The target is an SDR family NAD(P)-dependent oxidoreductase from Apatococcus.

Target sequence: MSDERVWVVTDATRSLAVAFVRRLLLDEANYVFATVPSLSTDLTAPLRRLQRRYLEKGDDRLQLIHLDTDSHVSIRAAAATIEQLKPGGVDYVINNNGAAARAHP

Starting nanobody sequence: QVQLVESGGGLVQPGGSLRLSCAASGSIIRINFMGWYRQAPGEQRESVASMLPDGELVYADSVKGRFTISRDNAKNTVALQMNSLKPEDTAVYYCHARISSRGRSGYYWGQGTQVTVSS

Here is the predicted structure of the unmutated complex.
């Protein structure tokens, strides 16, 4: 995966965000962090089904991340997890509406 | 050279238990993802249990409550404890991982270990 692109899609439980994550995963160069306000709710079920579909093929490119945008502690924890898992940094950040923005390292 | 080696397979009666182990060796910078997959004769390989990069565990519905994946970080090994085995669990079990080496990541498969559940 020498040309990997790392995406963060915020508040990804909404239907349009799930559709965007699904589209990103069609390109094997894309690795996706999907943030959710809580990992333990039924609202994550569509993302979990998508994740399991790829895991069935041995593909771990979708990672769910807890992020409460109103909590500085949660924001720092999410950033630390992403940095630990992808120390090369994030290429794109997508807000809840699906618009892409180039990440600055 | 990165290698994955499975052990612990064998023949067991229905209701019995087995413990599979997978060791990763070679020039390893980071193990990002590890899991167990299985393939029965004439079928496609399927996911059994996975340990995601953040440590979250994912199991196939057919094995929940019977199988447990665990990791020994000190030894770079992952294990699959299989309890209450059924004939339909008969398959070759493969270790699978995404591993970073020399600044690149790639997916690796072990050679497989046979598990046979038969009376």
């Amino acid at each position: 995966m020498s040309d990997e692109r790392v995406w963060v899609v915020t508040d990804a439980t909404r239907s349009l965000a799930v559709a965007f994550v699904r589209r990103l995963l069609l390109d094997e160069a894309n690795y996706v962090f999907a943030t959710v306000p809580s990992l333990s709710t039924d609202l994550t079920a569509p993302l979990r089904r998508l994740q399991r579909r790829y895991l069935e093929k041995g593909d771990d490119r979708l990672q769910l991340i807890h992020l409460d945008t109103d909590s500085h502690v949660s924001i720092r924890a999410a950033a630390a997890t992403i940095e630990q898992l992808k120390p090369g940094g994030v290429d794109y950040v997508i807000n809840n509406n699906g618009a892409a923005a180039r990440a600055h390292p | 050279q990165v290698q994955l080696v499975e052990s612990g397979g064998g023949l067991v009666q229905p209701g019995g238990s087995l413990r599979l182990s997978c060791a990763a060796s070679g020039s390893i910078i980071r193990i990002n993802f590890m899991g167990w997959y299985r393939q029965a004769p004439g079928e496609q390989r399927e996911s059994v249990a996975s340990m995601l990069p953040d440590g979250e565990l994912v199991y196939a519905d057919s094995v929940k409550g019977r199988f447990t994946i665990s990791r020994d970080n000190a030894k770079n090994t992952v294990a699959l404890q299989m309890n209450s085995l059924k004939p339909e669990d008969t398959a070759v079990y493969y270790c699978h991982a995404r591993i970073s080496s020399r600044g690149r990541s790639g997916y690796y498969w072990g050679q497989g270990t046979q598990v046979t559940v038969s009376s």

All structures and outcomes here are computed, with each verdict coming from a prediction model's score for the interface and none from an experiment.

Step 1 puts tyrosine in place of the binder's Phe33, glutamate in place of Asp54 and glycine in place of Tyr107, one in each CDR. Phe33 rests against target Leu55 and Asp60, while Asp54 and Tyr107 hydrogen-bond to target Gln63 and Asp60, respectively. The variant is far inferior by the score, so the start remains the parent sequence. No reliable pose emerges, leaving no contacts to explain why.

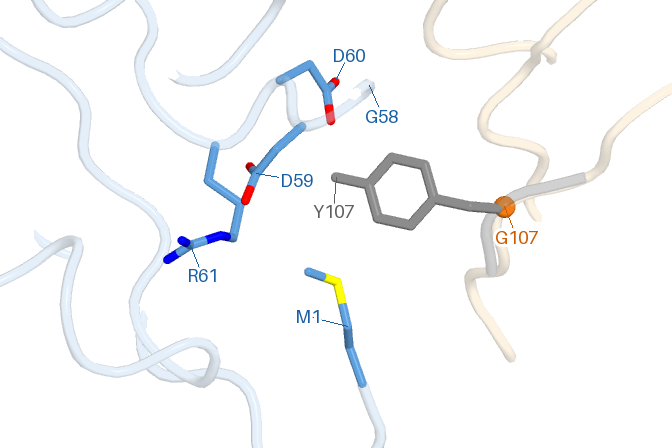
Glycine in place of Tyr107, overlaid on the parent's pose near target Asp59 and Asp60, with the old side chain gray, the new residue orange and the target blue. Here and below, any dashes link polar atoms that lie close in one sampled model; the description keeps to bonds found in a majority of the models.

Step 2 tries arginine in place of Phe33, methionine in place of Leu52, glutamine in place of Asp54 and phenylalanine in place of Tyr107. Leu52, the additional CDR2 position, lies against target Leu55. By the score, this too is far inferior. The model cannot place the binder with confidence, and no single substitution can be blamed.

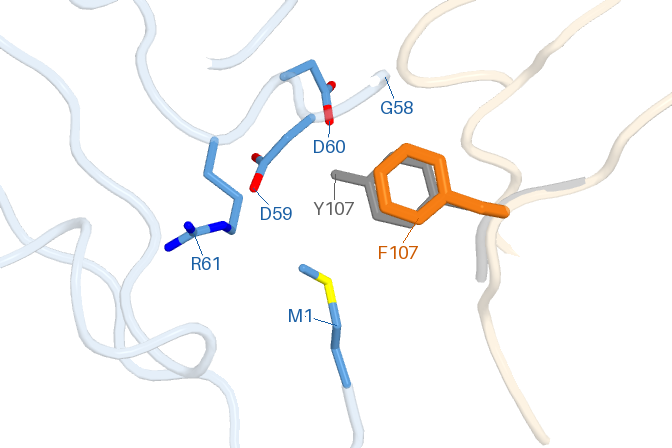
Phenylalanine in place of Tyr107, overlaid on the parent's pose near target Asp59 and Asp60.

Step 3 has leucine in place of Ile29, phenylalanine in place of Glu56 and arginine in place of Gly103. Only Glu56, in CDR2, has a steady contact, a salt bridge to target Arg48. The result is superior by the score and becomes the parent sequence. Phe56 lies against target Arg48, and binder Asp54 leaves target Gln63 to take over the salt bridge. Giving that arginine both a ring and a countercharge may be the benefit, since the other two new residues make no steady contact.

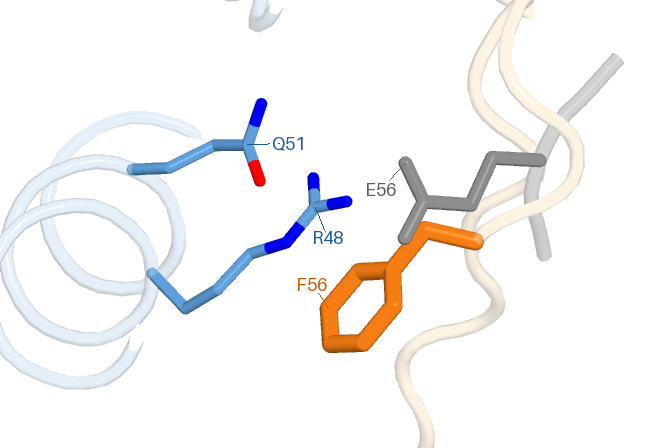
Phenylalanine in place of Glu56, beside target Arg48 and Gln51.

Step 4 brings glycine in place of Ile28, threonine in place of Ser105 and serine in place of Tyr107. Ile28 has no steady partner. In CDR3, Ser105 hydrogen-bonds to target Glu4 and Lys86, and Tyr107 to target Asp59 and Asp60. This set is superior by the score and is carried forward. Thr105 keeps both bonds, Ser107 lets go of the target, and binder Arg103 gains a salt bridge to target Asp3. The loop may settle better without the tyrosine, though the contacts do not clearly explain the gain.

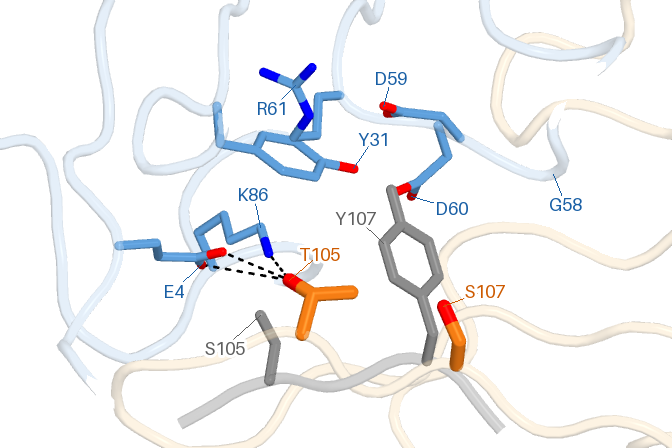
Threonine in place of Ser105 and serine in place of Tyr107, near target Glu4, Asp60 and Lys86.

Step 5 uses glycine in place of Asn32, serine in place of Phe33 and serine in place of Arg104. Asn32 hydrogen-bonds to target Tyr31 and Asp60, Phe33 touches target Leu55 and Asp60, and Arg104 pairs with target Asp3. The score is essentially level, and the parent stays. Ser33 bonds to target Asp60 through its backbone, perhaps offsetting the contacts that fade at binder positions 32 and 104.

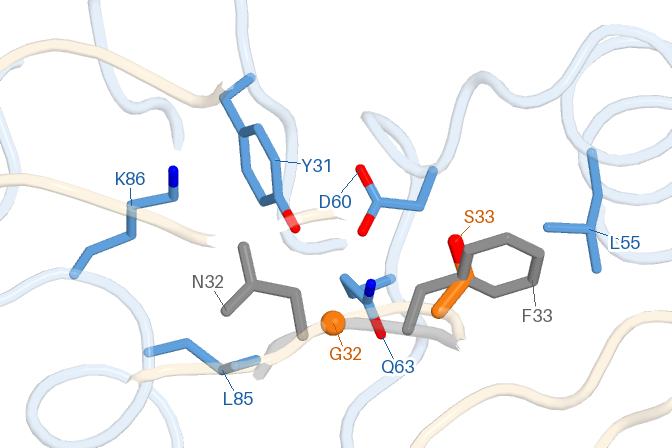
Glycine in place of Asn32 and serine in place of Phe33, near target Tyr31, Leu55 and Asp60.

Step 6 sets valine in place of Phe33, threonine in place of Asp54 and threonine in place of Ser100. The first two contact target Leu55, Asp60 and Arg48 as before, while Ser100 in CDR3 hydrogen-bonds to target Leu85 and Lys86. The variant is comparable by the score and is not kept. Thr100 preserves both bonds, but Thr54 loses the salt bridge and Val33 no longer reaches target Leu55. New links from binder Arg103 to target Gly88 and Asp91 may compensate.

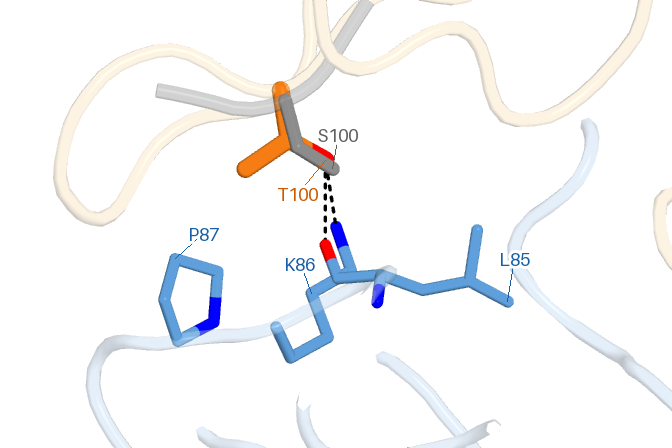
Threonine in place of Ser100, beside target Leu85, Lys86 and Pro87.

Step 7 combines isoleucine in place of Phe56, serine in place of Arg98, and lysine in place of both Arg102 and Arg104. Phe56 covers target Arg48, and the three CDR3 arginines engage target Asp60, Gly88 and Asp3, respectively. The combination proves far inferior by the score. Ser98 offers target Asp60 a hydrogen bond but no charge, and the other new residues only graze their partners. Several weakened contacts probably add up.

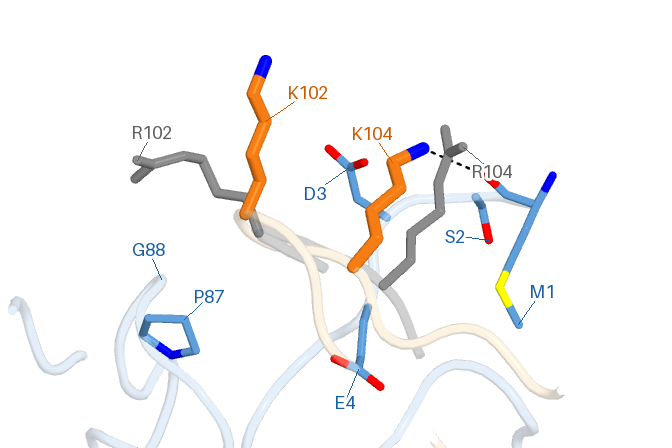
Lysine in place of both Arg102 and Arg104, near target Met1, Asp3 and Gly88.

Step 8 repeats glycine in place of Asn32 and serine in place of Phe33, adding proline in place of Leu52 and isoleucine in place of Pro53. In CDR2, Leu52 touches target Gln51 and Leu55, and Pro53 touches target Gln63 and Leu85. By the score this is superior, and all four enter the parent sequence. Pro52 retains the leucine's partners. Ile53 adds packing against target Ile65 and a backbone hydrogen bond to target Gln63, which binder Ser33 also engages. Unlike proline, isoleucine has a backbone NH to donate, which may explain that bond. The level result of step 5 points toward the CDR2 pair, without isolating it.

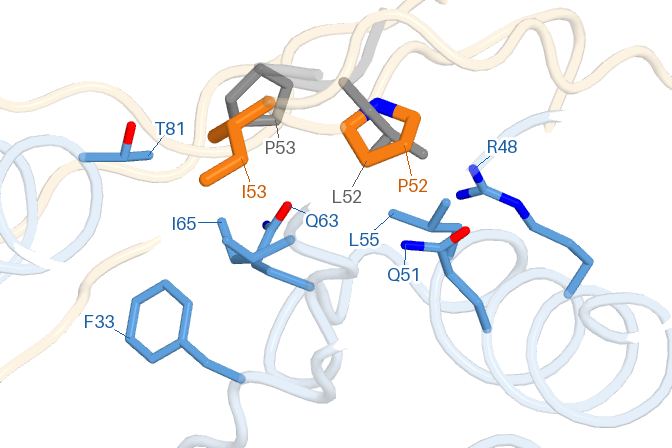
Proline in place of Leu52 and isoleucine in place of Pro53, near target Leu55, Gln63 and Ile65.

Step 9 tests valine in place of Ile53, lysine in place of Asp54, tyrosine in place of Phe56 and serine in place of Thr105. Ile53 reaches target Ile65 and Leu85, Asp54 and Phe56 share target Arg48, and Thr105 leans on target Tyr31. The design comes out far inferior by the score. Although Tyr56 gains hydrogen bonds to target Leu39 and Thr44, Val53 and Ser105 lose packing and Lys54 loses the salt bridge. Reduced hydrophobic contact and a positive charge near target Arg48 are plausible causes.

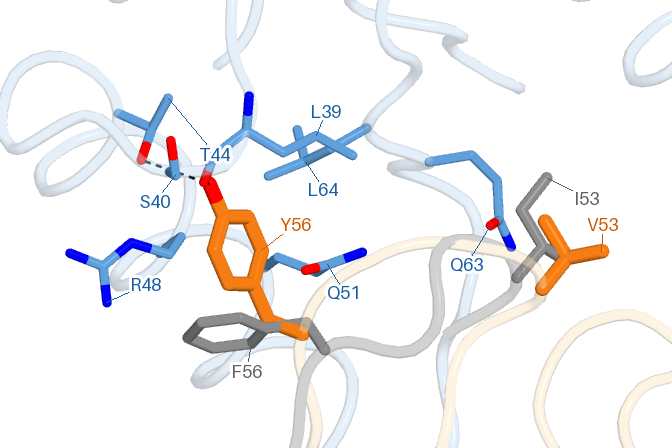
Tyrosine in place of Phe56 and valine in place of Ile53, near target Leu39, Thr44, Arg48 and Gln63.

Step 10 has leucine in place of Pro52, valine in place of Ile53, glutamate in place of Asp54 and isoleucine in place of Ser107. The CDR2 trio spans target Arg48, Leu55, Gln63 and Ile65, while Ser107 just brushes target Gly58. It is inferior to the parent by the score. Val53 again misses target Ile65 and Leu85, and Glu54 trades target Arg48 for Ile65 and His66. Valine may be too short for this hydrophobic patch.

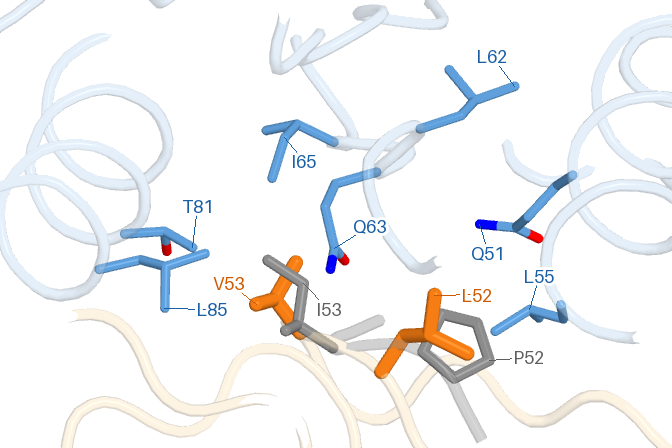
Leucine in place of Pro52 and valine in place of Ile53, near target Leu55, Gln63 and Ile65.

Step 11 puts phenylalanine in place of Tyr59, threonine in place of Arg98 and arginine in place of Ser100. Tyr59 in CDR2 bonds through its backbone to target Arg52, Arg98 pairs with target Asp60, and Ser100 bonds to target Leu85 and Lys86. The score rates this far inferior. Phe59 keeps its backbone bond, and Arg100 takes over the salt bridge but sits near the positive target Lys86. That repulsion may contribute, as may the loss of two hydrogen bonds to target Gln63.

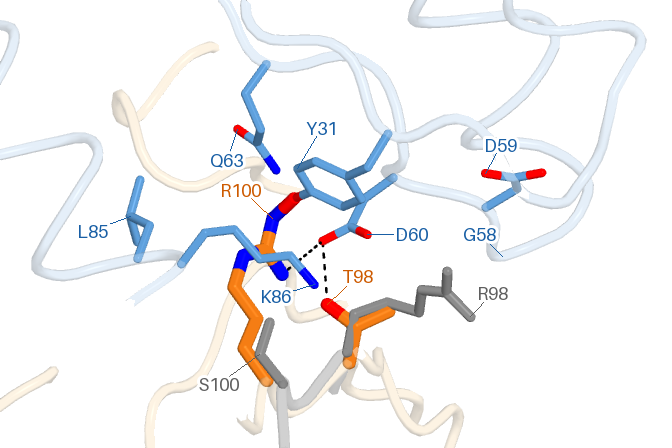
Threonine in place of Arg98 and arginine in place of Ser100, near target Tyr31, Asp60 and Lys86.

Step 12 introduces phenylalanine in place of Ile31, alanine in place of Gly32 and glutamate in place of Asp54. The two CDR1 residues skim the surface around target Leu85, and Asp54 contacts target Leu39 and Arg48. The outcome is far inferior by the score. No dependable complex is predicted, so the cause remains open.

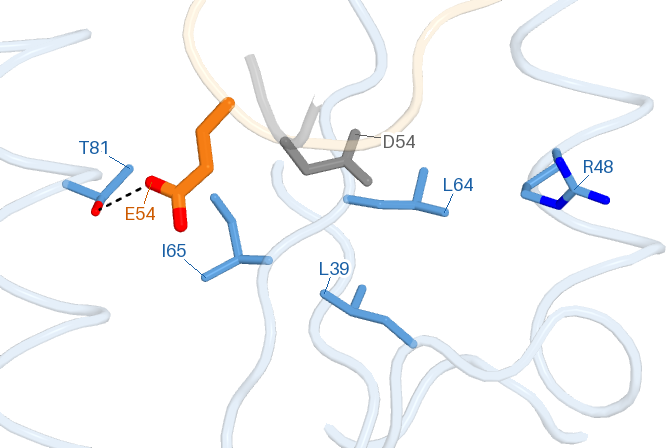
Glutamate in place of Asp54, near target Leu39, Arg48 and Ile65.

Step 13 tries proline in place of Gly32, tryptophan in place of Phe56, methionine in place of His96 and glycine in place of Arg104. Gly32 makes little contact, Phe56 meets target Arg48, His96 meets target Gly58, and Arg104 holds target Met1 and Ser2. By the score, the variant is inferior. Trp56 spreads onto target Gln51 and Arg52, and Met96 keeps its partner. However, Gly104 releases the target's N-terminus and binder Ser33 loses its backbone bond to target Asp60, which may outweigh the added packing.

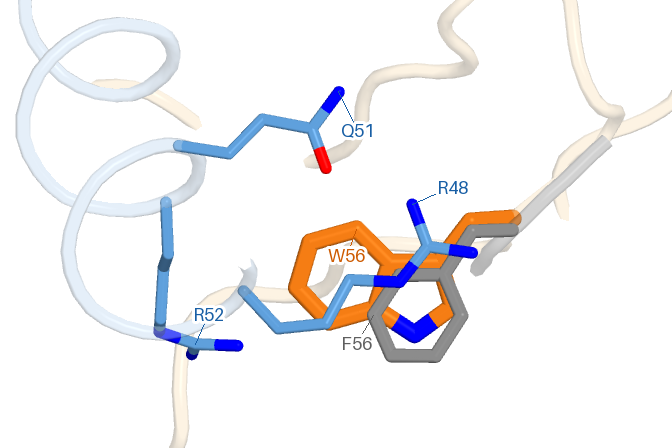
Tryptophan in place of Phe56, beside target Arg48, Gln51 and Arg52.

Step 14 uses arginine in place of both Ser33 and His96, with glutamate in place of Arg104. Ser33 bonds to target Asp60 and Gln63, while the other two lie against target Gly58 and Met1. This is far inferior by the score and yields no trustworthy pose. Crowding by the arginines, or repulsion between glutamate and the target's acidic N-terminal stretch, can only be guessed at.

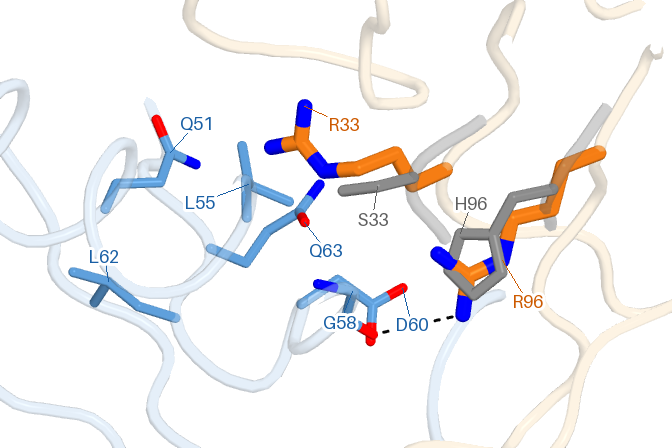
Arginine in place of both Ser33 and His96, near target Gly58, Asp60 and Gln63.

Step 15 brings leucine in place of Phe56, serine in place of Arg98 and alanine in place of Ser100, whose main target partners are Arg48, Asp60 and Lys86, respectively. The trio is far inferior by the score. Leu56 still covers target Arg48, but Ser98 cannot form a salt bridge and Ala100 loses both hydrogen bonds. These polar losses in CDR3 seem the likeliest cause.

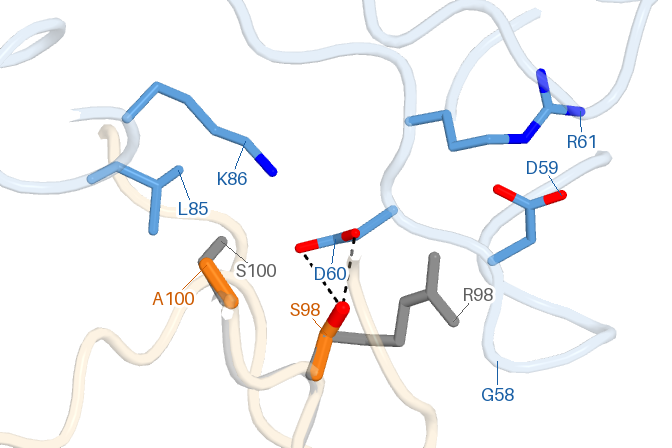
Serine in place of Arg98 and alanine in place of Ser100, near target Asp60, Leu85 and Lys86.

Step 16 sets threonine in place of Arg30, alanine in place of Gly32 and asparagine in place of Ser100. Arg30 in CDR1 bonds to the backbone of target Gln84 and lies across Leu85 and Pro87, a stretch that binder Gly32 grazes and Ser100 hydrogen-bonds to. The score marks the result inferior. Thr30 retains only target Leu85, and Asn100 loses the hydrogen bond to target Lys86, suggesting a poorer fit around this helix end.

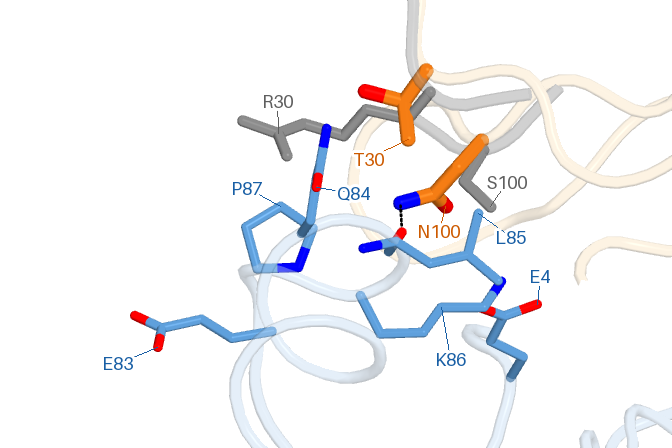
Threonine in place of Arg30 and asparagine in place of Ser100, near target Gln84, Leu85 and Lys86.

Step 17 tests lysine in place of Gly32, aspartate in place of Phe56 and tyrosine in place of Arg98. Gly32 sits close to target Asp60, Arg98 pairs with it, and Phe56 rests on target Arg48. The variant is far inferior by the score. Its placement is too uncertain to read contacts from, though losing the charge at position 98 would fit earlier results.

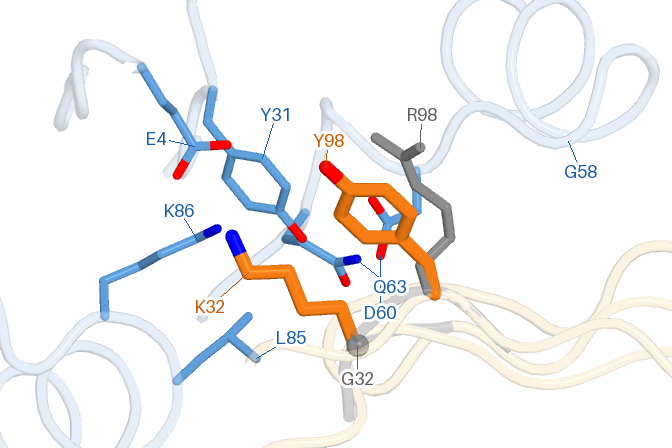
Lysine in place of Gly32 and tyrosine in place of Arg98, overlaid on the parent's pose near target Tyr31, Asp60 and Lys86.

Step 18 combines glycine in place of Arg30, proline in place of Gly32, threonine in place of Pro52 and histidine in place of Arg103. The first two border target Leu85, Pro52 touches target Gln51 and Leu55, and Arg103 bridges target Asp3 and Asp91. By the score, it is far inferior. His103 loses both salt bridges, while Gly30 and Thr52 hardly reach the target. Extra packing from Pro32 apparently cannot make up for this.

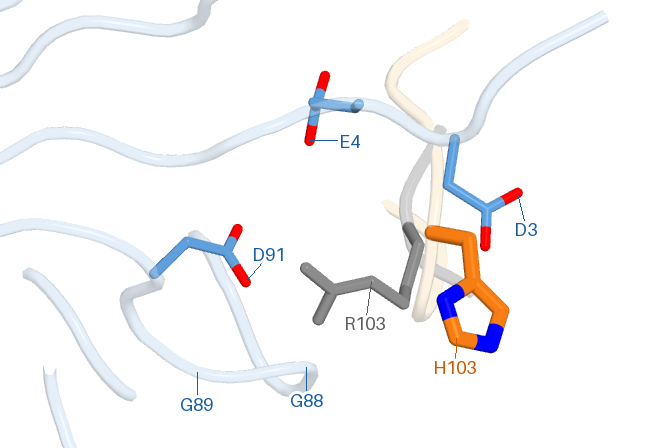
Histidine in place of Arg103, near target Asp3, Glu4 and Asp91.

Step 19 puts asparagine in place of Arg30, leucine in place of Ile53 and lysine in place of Arg98. Arg30 lies along target Gln84, Leu85 and Pro87, Ile53 fits against target Gln63, Ile65 and Leu85, and Arg98 pairs with target Asp60. The result is inferior by the score. Asn30 keeps only target Leu85, Leu53 retains its backbone bond without the packing, and Lys98 forms no salt bridge. Side-chain shape seems to matter even when hydrophobicity or charge is preserved.

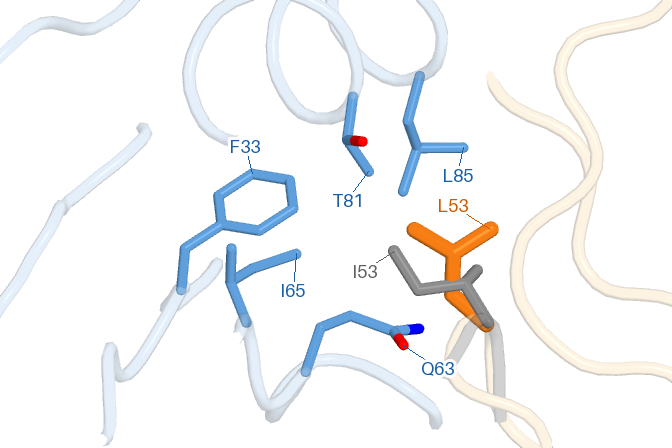
Leucine in place of Ile53, near target Gln63, Ile65 and Leu85.

The best design is that of step 8, which also carries the substitutions from steps 3 and 4. It is far superior to the start by the score, and its interface is predicted with confidence.

Final sequence: QVQLVESGGGLVQPGGSLRLSCAASGSGLRIGSMGWYRQAPGEQRESVASMPIDGFLVYADSVKGRFTISRDNAKNTVALQMNSLKPEDTAVYYCHARISSRRRTGSYWGQGTQVTVSS

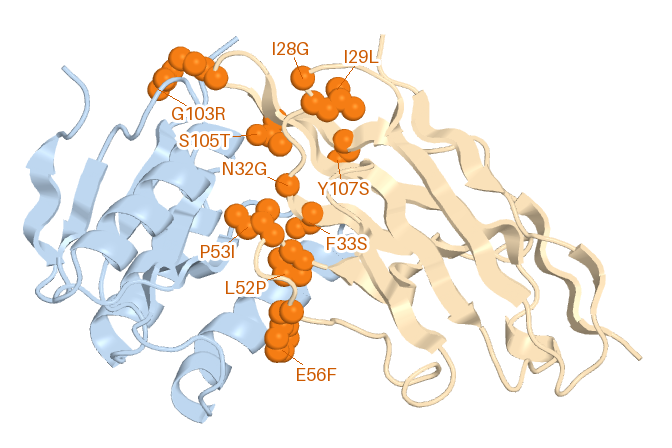
The whole final complex, with the target pale blue, the binder pale orange and side chains that differ from the start as orange spheres.

For this target, the predictions favor CDR3 arginines facing acidic loops: binder Arg98 at target Asp60, and binder Arg103 between target Asp3 and Asp91. Small hydroxyl side chains at binder positions 100 and 105 suit target Lys86. In CDR2, they favor Pro52 followed by Ile53, which meets target Gln63, Ile65 and Leu85, with binder Asp54 and Phe56 sharing target Arg48. In CDR1, the favored design has a long Arg30 over target Leu85 and Pro87, plus a compact Gly32 and Ser33 beside target Asp60 and Gln63.

Because substitutions always come in groups, these preferences are inferences. Still, every variant that replaces binder Arg98, Ile53 or Arg30 is inferior by the score. The predictions also lean against arginine at binder position 33, glutamate or lysine at 54, and loss of the hydroxyl at 100.